Interviewer: The target is holo-[acyl-carrier-protein] synthase from Bacillales: MIVGIGIDLVEMQRIKEMIEKQPKFLDRILTENEMTVFHSLSKKRQVEFLAGRFAAKEACSKAFGTGIGKEISFQDIEILNDEKGKPILKVDFPYIAHISITHTEHYAAAQVVFEEIR

The starting minibinder is: GPTEEEEAENDRNLDEVYELIDEYVARLDLSIDEKTQKKGDMIMSLALLHGDGVSFAELLERVKAIAAQ

Computed backbone of the complex, before any changes:
């Protein structure tokens, strides 16, 4: 049974400006493991990665609100890709998380669904 | 560039900025979705202000003023 859902959109240009102007803020958004991946990417891919993770973490927070009502921060959420390139959301939360992330030239979008453990 | 002491102070100021944003947004009469969006917007706006030359100390003072309302 689904217990929470969230969706978010993020403007790519705002993320690009943040990366260029204020790298210290990135340390508060990305976990250490995510930051390692981020630094391994080209500049174009860095914008896509951060925008996707920002949108995904906001979507995750919204999904918490619709089903759980708990406060969660960016550092409580970690999203890394599996071997097939599928994003896997990790949070200390006793539900099954499903996530999808996509982007266009102008926006990144993410959706998070939580369901009961079977 | 900044000294080790200035960098440590910048980190402390930024940590406090995040804490104040969390506290401020938590007490607003908004839905969880609206609170999430508000926090994201504040974080992005402050990052861009710093990139335009506003110091971390000035960011902290601005957030304190907002939170005092």
């Amino acid at each position: 049974m689904i217990v929470g859902i969230g969706i978010d959109l993020v403007e790519m240009q705002r993320i690009k400006e943040m990366i260029e102007k204020q790298p210290k803020f990135l340390d508060r958004i990305l976990t250490e493991n995510e930051m390692t991946v981020f630094h391994s990417l080209s500049k174009k891919r860095q914008v896509e990665f951060l925008a996707g993770r920002f949108a995904a973490k906001e979507a995750c927070s919204k999904a918490f609100g619709t089903g759980i009502g708990k406060e969660i921060s960016f550092q409580d959420i970690e999203i890394l890709n599996d071997e097939k390139g599928k994003p896997i959301l990790k949070v200390d939360f006793p539900y099954i998380a499903h996530i999808s992330i996509t982007h266009t030239e102008h926006y990144a979008a993410a959706q998070v669904v939580f369901e009961e453990i079977r | 560039g900044p000294t080790e002491e200035e960098e440590a102070e910048n980190d402390r100021n930024l940590d406090e900025v995040y804490e104040l944003i969390d506290e401020y947004v938590a007490r607003l009469d908004l839905s969880i979705d609206e609170k999430t969006q508000k926090k994201g917007d504040m974080i992005m706006s402050l990052a861009l202000l710093h990139g335009d030359g506003v110091s971390f100390a000035e960011l902290l003072e601005r957030v304190k003023a907002i939170a005092a309302q």

Designer: All structures and mutation effects here come from computational prediction, not measurement.

Interviewer: What does p.Tyr18Phe do in the binder's first helix?

Designer: It brings a predicted gain and becomes the working design. The start has no reliable placement, whereas Phe18 rests against target Phe25 and Arg28. Losing the hydroxyl may help the ring sit on a nonpolar surface.

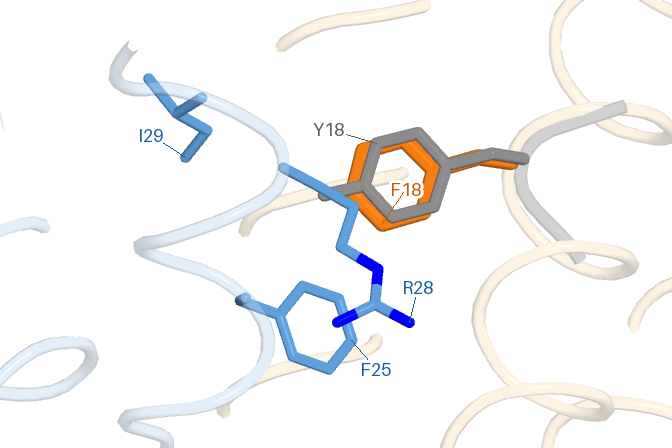
The p.Tyr18Phe site, with the old side chain gray, the new one orange, and target Phe25, Arg28 and Ile29 blue. Each close-up shows one of several predicted models, with close polar atoms joined by dashes; the text counts only contacts that most of the models share.

Interviewer: And p.Glu7His, earlier in that helix?

Designer: That variant is predicted to bind far more weakly. Glu7 forms a salt bridge with target Lys24, which a mostly neutral histidine is unlikely to replace, and the binder's placement becomes uncertain.

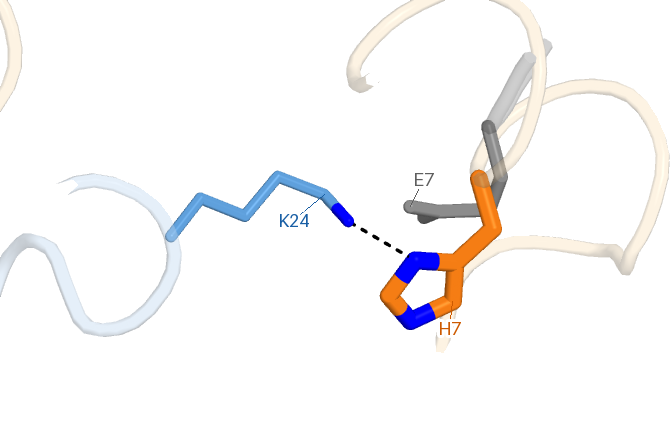
Mutation p.Glu7His beside target Lys24.

Interviewer: What about p.Asp11Gln, one turn along?

Designer: A large predicted loss. Asp11 pairs with the positive charges of target Lys24 and Arg28 and makes a backbone hydrogen bond with the latter. Neutral glutamine leaves no dependable pose, suggesting the charge matters.

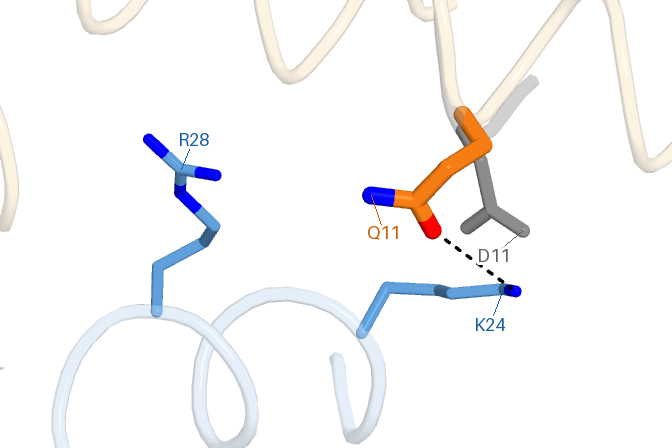
Mutation p.Asp11Gln with target Lys24 and Arg28.

Interviewer: How does p.Asp33Gln fare in the second helix?

Designer: It underperforms in silico, so Asp33 stays. Both side chains lie against target Lys62, so the contacts don't explain the difference, though an acid may suit that lysine better.

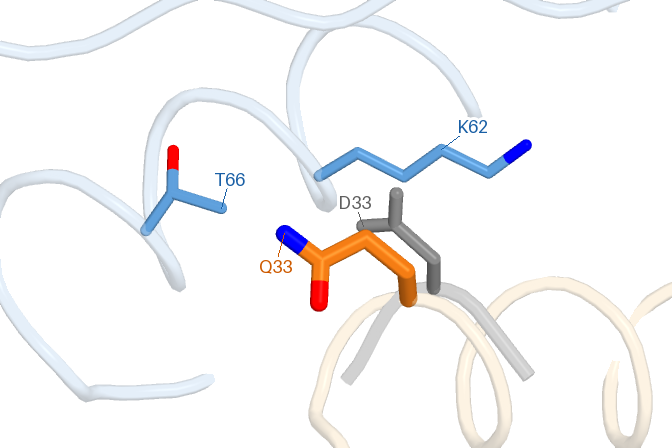
Mutation p.Asp33Gln near target Lys62 and Thr66.

Interviewer: Suppose p.Asp11Trp is combined with p.Gln37Tyr in the second helix?

Designer: Predicted binding is weaker, with no trustworthy placement. Tryptophan cannot make Asp11's salt bridges, and tyrosine replaces a glutamine that touches and hydrogen-bonds to target Lys62. Either mutation could be responsible.

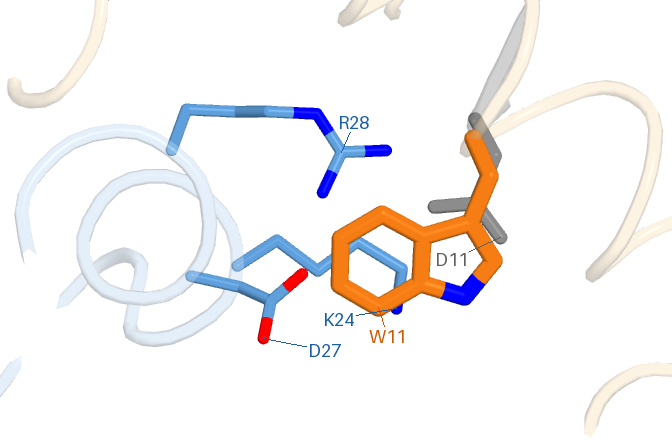
Mutation p.Asp11Trp with target Lys24, Asp27 and Arg28.

Interviewer: And p.Glu7Asp together with p.Phe18Arg?

Designer: This variant underperforms badly in silico, and its pose is uncertain. The shorter aspartate may struggle to reach target Lys24, while arginine would bring positive charge beside target Arg28 and Phe25. Their effects can't be separated.

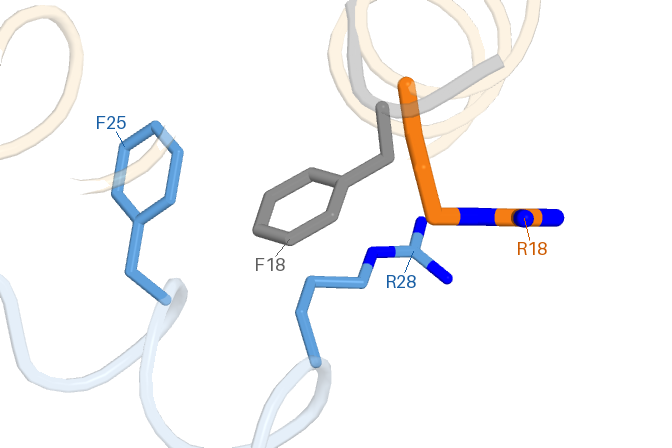
Mutation p.Phe18Arg beside target Phe25 and Arg28.

Interviewer: What happens with p.Met44Phe in the second helix?

Designer: It is predicted to bind more tightly and is carried forward. Met44 touches target Arg14, Met18 and Phe54; the ring keeps these and adds target Val10 and Ile15. It probably fills this largely hydrophobic patch better, although binder Leu48 loses its packing against target Glu17.

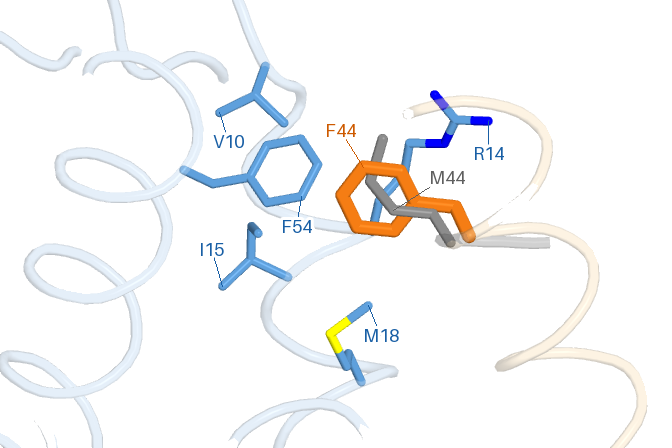
Mutation p.Met44Phe among target Val10, Arg14, Ile15, Met18 and Phe54.

Interviewer: What about p.Leu14Glu in the first helix with p.Leu59Asp in the third?

Designer: The predicted loss is large. Leu14 lies against target Lys24, Phe25 and Arg28, but Glu14 keeps only the last. Binder position 59 trades packing on target Phe25 for a hydrogen bond to target Gln22.

Binder Glu7 also loses its salt bridge, and Asp11 its bonds to target Arg28. New contacts from binder Gln37 and Leu48 to target Asp8 and Lys21, respectively, apparently cannot compensate.

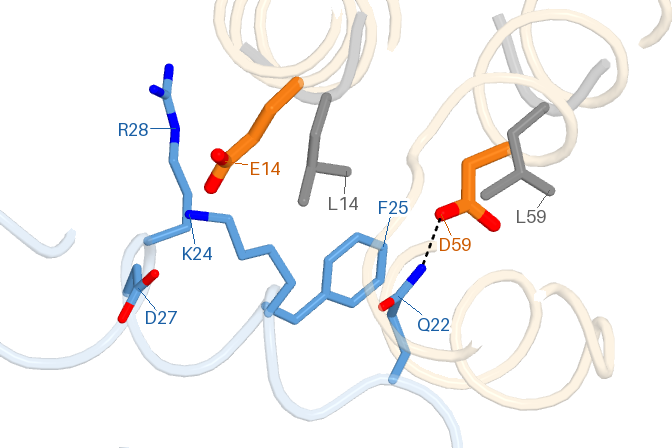
Mutations p.Leu14Glu and p.Leu59Asp with target Gln22, Lys24, Phe25, Asp27 and Arg28.

Interviewer: How does p.Phe18Asp compare with the working design?

Designer: It is predicted to bind much more weakly, and no clear pose emerges. An acid might seem suited to target Arg28, but it probably cannot replace the ring's broad contact with that residue and target Phe25.

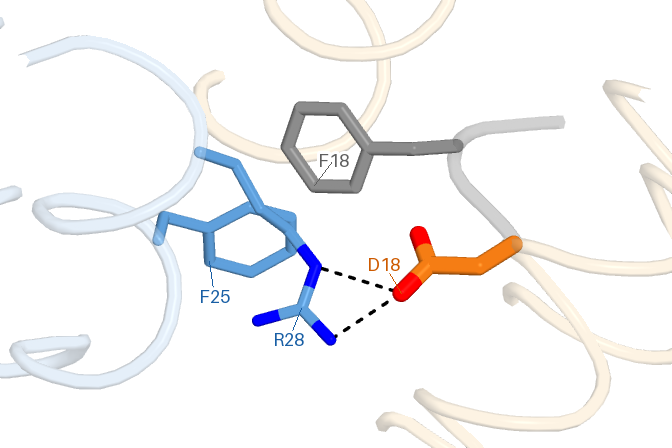
Mutation p.Phe18Asp near target Phe25 and Arg28.

Interviewer: And p.Leu48Asn, late in the second helix?

Designer: The prediction is essentially unchanged, and the working design keeps leucine. Either side chain only grazes target Glu17, so there seems little to lose or gain.

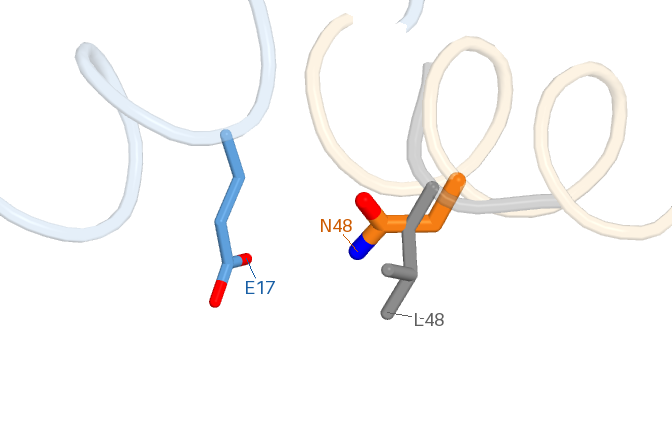
Mutation p.Leu48Asn beside target Glu17.

Interviewer: What does p.Asp11Gln do now that the binder has Phe44?

Designer: Again it gives a large predicted loss, with no reliable placement. Better packing elsewhere apparently doesn't make the salt bridges to target Lys24 and Arg28 dispensable.

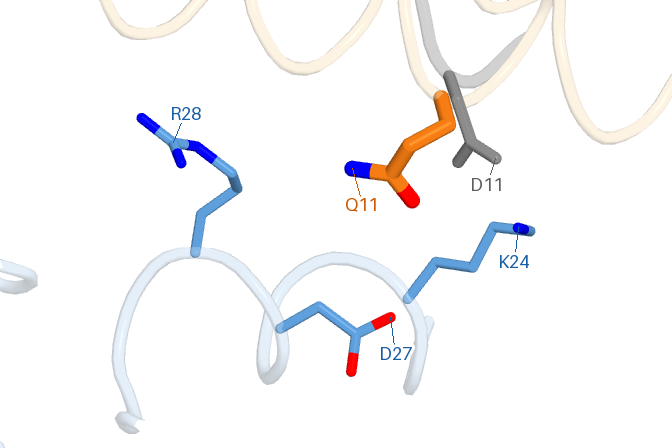
Mutation p.Asp11Gln with target Lys24, Asp27 and Arg28.

Interviewer: And p.Leu14Glu alone?

Designer: It underperforms severely in silico, leaving the pose unresolved. Despite the positive charges of target Lys24 and Arg28, this position seems to need a nonpolar group against their hydrocarbon stems and target Phe25. This mutation could account for the earlier paired loss, though that doesn't clear p.Leu59Asp.

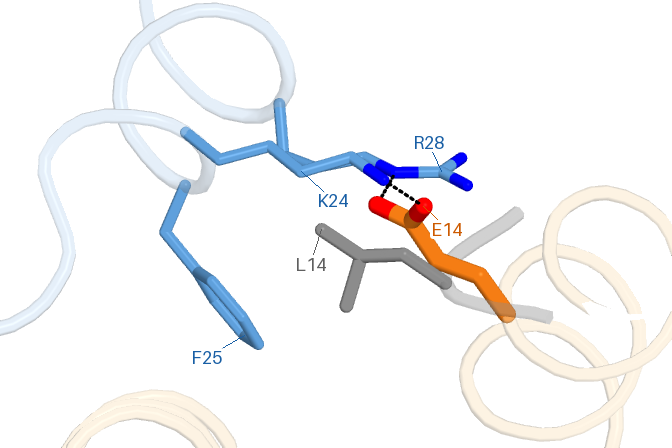
Mutation p.Leu14Glu among target Lys24, Phe25 and Arg28.

Interviewer: What of p.Asp41Glu in the second helix, plus p.Leu59Phe?

Designer: Together they give a predicted loss. Binder position 41 keeps its salt bridge to target Arg14, position 59 still meets target Phe25, and binder Leu48 regains packing against target Glu17. These contacts offer no clear explanation.

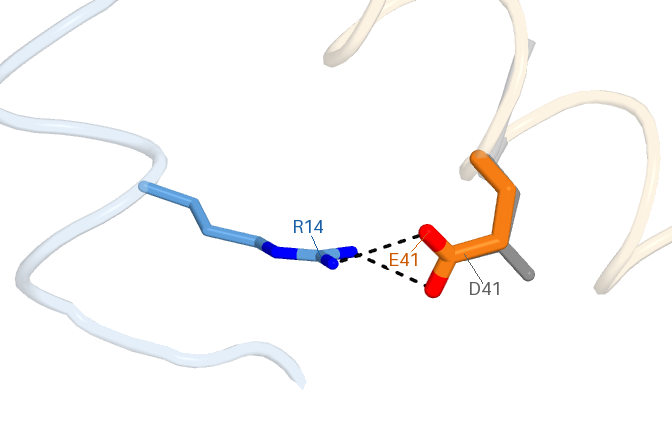
Mutation p.Asp41Glu beside target Arg14.

Interviewer: How about p.Thr36Val with p.Leu48Asn, both in the second helix?

Designer: The pair outperforms the working design in silico, and both are kept. Val36 retains threonine's contacts with target Glu58 and Lys62 and adds target Ser61. Binder Gln37 gains a hydrogen bond to target Asp8 and contact with target Lys62.

Asn48 still only brushes target Glu17 and made little difference alone. The gain therefore probably comes from valine, whose methyl in place of a hydroxyl may pack better against this target helix.

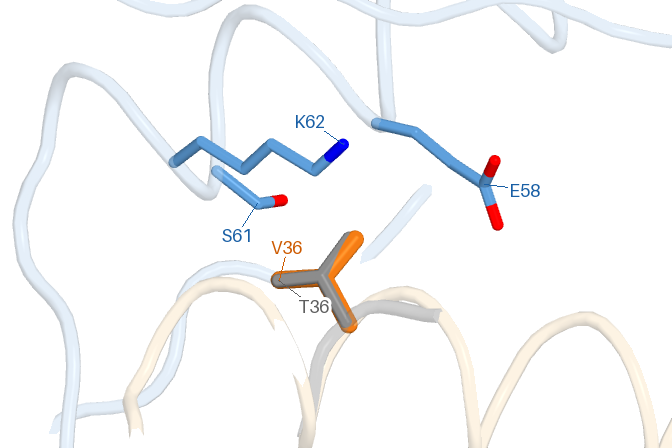
Mutation p.Thr36Val with target Glu58, Ser61 and Lys62.

Interviewer: And the neighboring mutations p.Ile43Met and p.Phe44Ile?

Designer: Predicted binding is far weaker. Binder position 43 keeps target Phe74 but swaps target Phe25 for Ile29. Ile44 holds target Arg14 and Phe54 while losing Ile15 and Met18.

Binder Gln37 gains a hydrogen bond to target Lys62, as do binder Asp41 and Ser45 to target Arg14, but the first helix loses contacts with target Lys24 and Arg28. Poorer hydrophobic fit is plausible, though neither mutation is isolated.

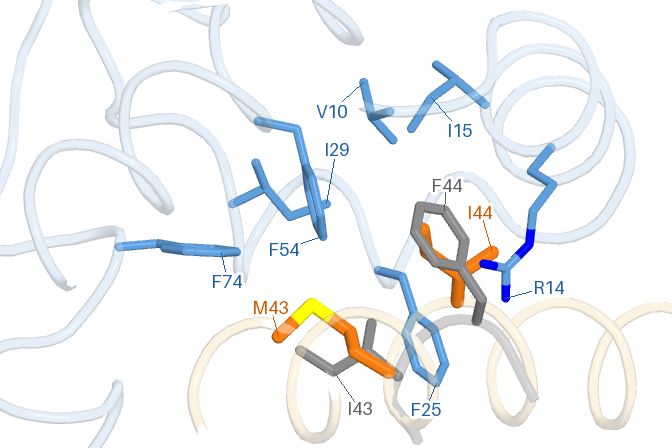
Mutations p.Ile43Met and p.Phe44Ile among target Val10, Arg14, Ile15, Phe25, Ile29, Phe54 and Phe74.

Interviewer: What does p.Phe56Asn do in the third helix?

Designer: It is predicted to bind more tightly and joins the working design. Phe56 lies against target Lys24 and Phe25, whereas Asn56 hydrogen-bonds to Gln22 in a target loop. Binder Asn48 gains a hydrogen bond to target Lys21, while binder Gln37 and Ala47 stop touching target Lys62 and Gln22, respectively. The new polar bonds may outweigh the lost packing.

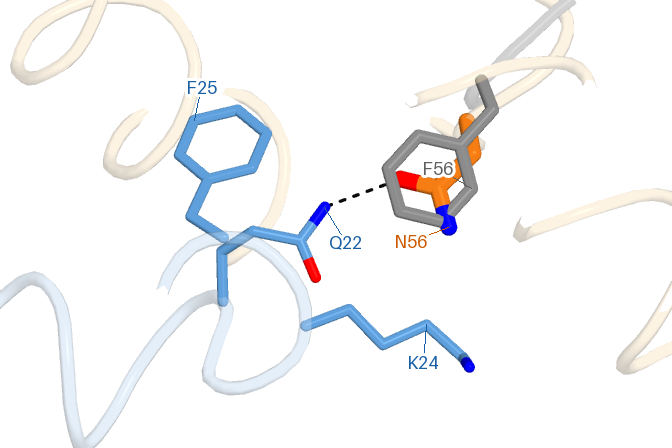
Mutation p.Phe56Asn near target Gln22, Lys24 and Phe25.

Interviewer: Which design comes out best overall?

Designer: This last variant, which far outperforms the start in silico. It carries p.Tyr18Phe, p.Thr36Val, p.Met44Phe, p.Leu48Asn and p.Phe56Asn: GPTEEEEAENDRNLDEVFELIDEYVARLDLSIDEKVQKKGDMIFSLANLHGDGVSNAELLERVKAIAAQ

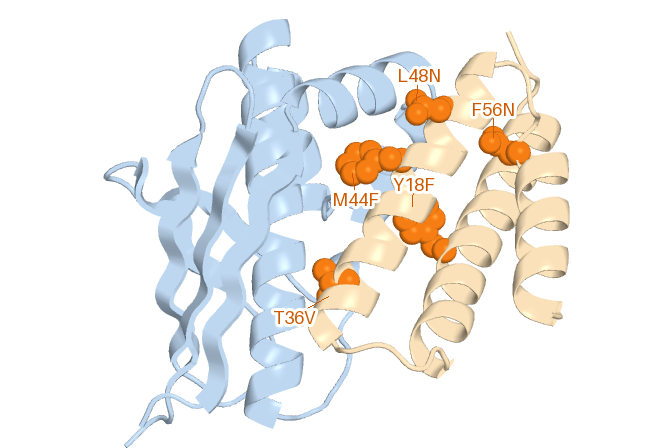
The whole final complex, with the target pale blue, the binder pale orange, and side chains that differ from the start as orange spheres.

Interviewer: So what does this target want from a binder?

Designer: The predictions favor nonpolar packing flanked by acids. Binder Leu14, Phe18 and Ile43 cover target Phe25, binder Phe44 sits against target Ile15, Met18 and Phe54, and a small nonpolar Val36 meets the target helix around Ser61. Binder Glu7 and Asp11 supply negative charge for target Lys24, with Asp11 also engaging target Arg28. Binder Asp15 and Asp41 add salt bridges to target Arg28 and Arg14, though neither is tested alone.

Amides at binder positions 37, 48 and 56 offer hydrogen bonds to target Asp8, Lys21 and Gln22, respectively, and aspartate is preferred to glutamine at 33. The predictions disfavor removing the binder's acids at 7 and 11, putting charge at 14 or 18 even beside oppositely charged target residues, and, less certainly, giving up the ring at 44.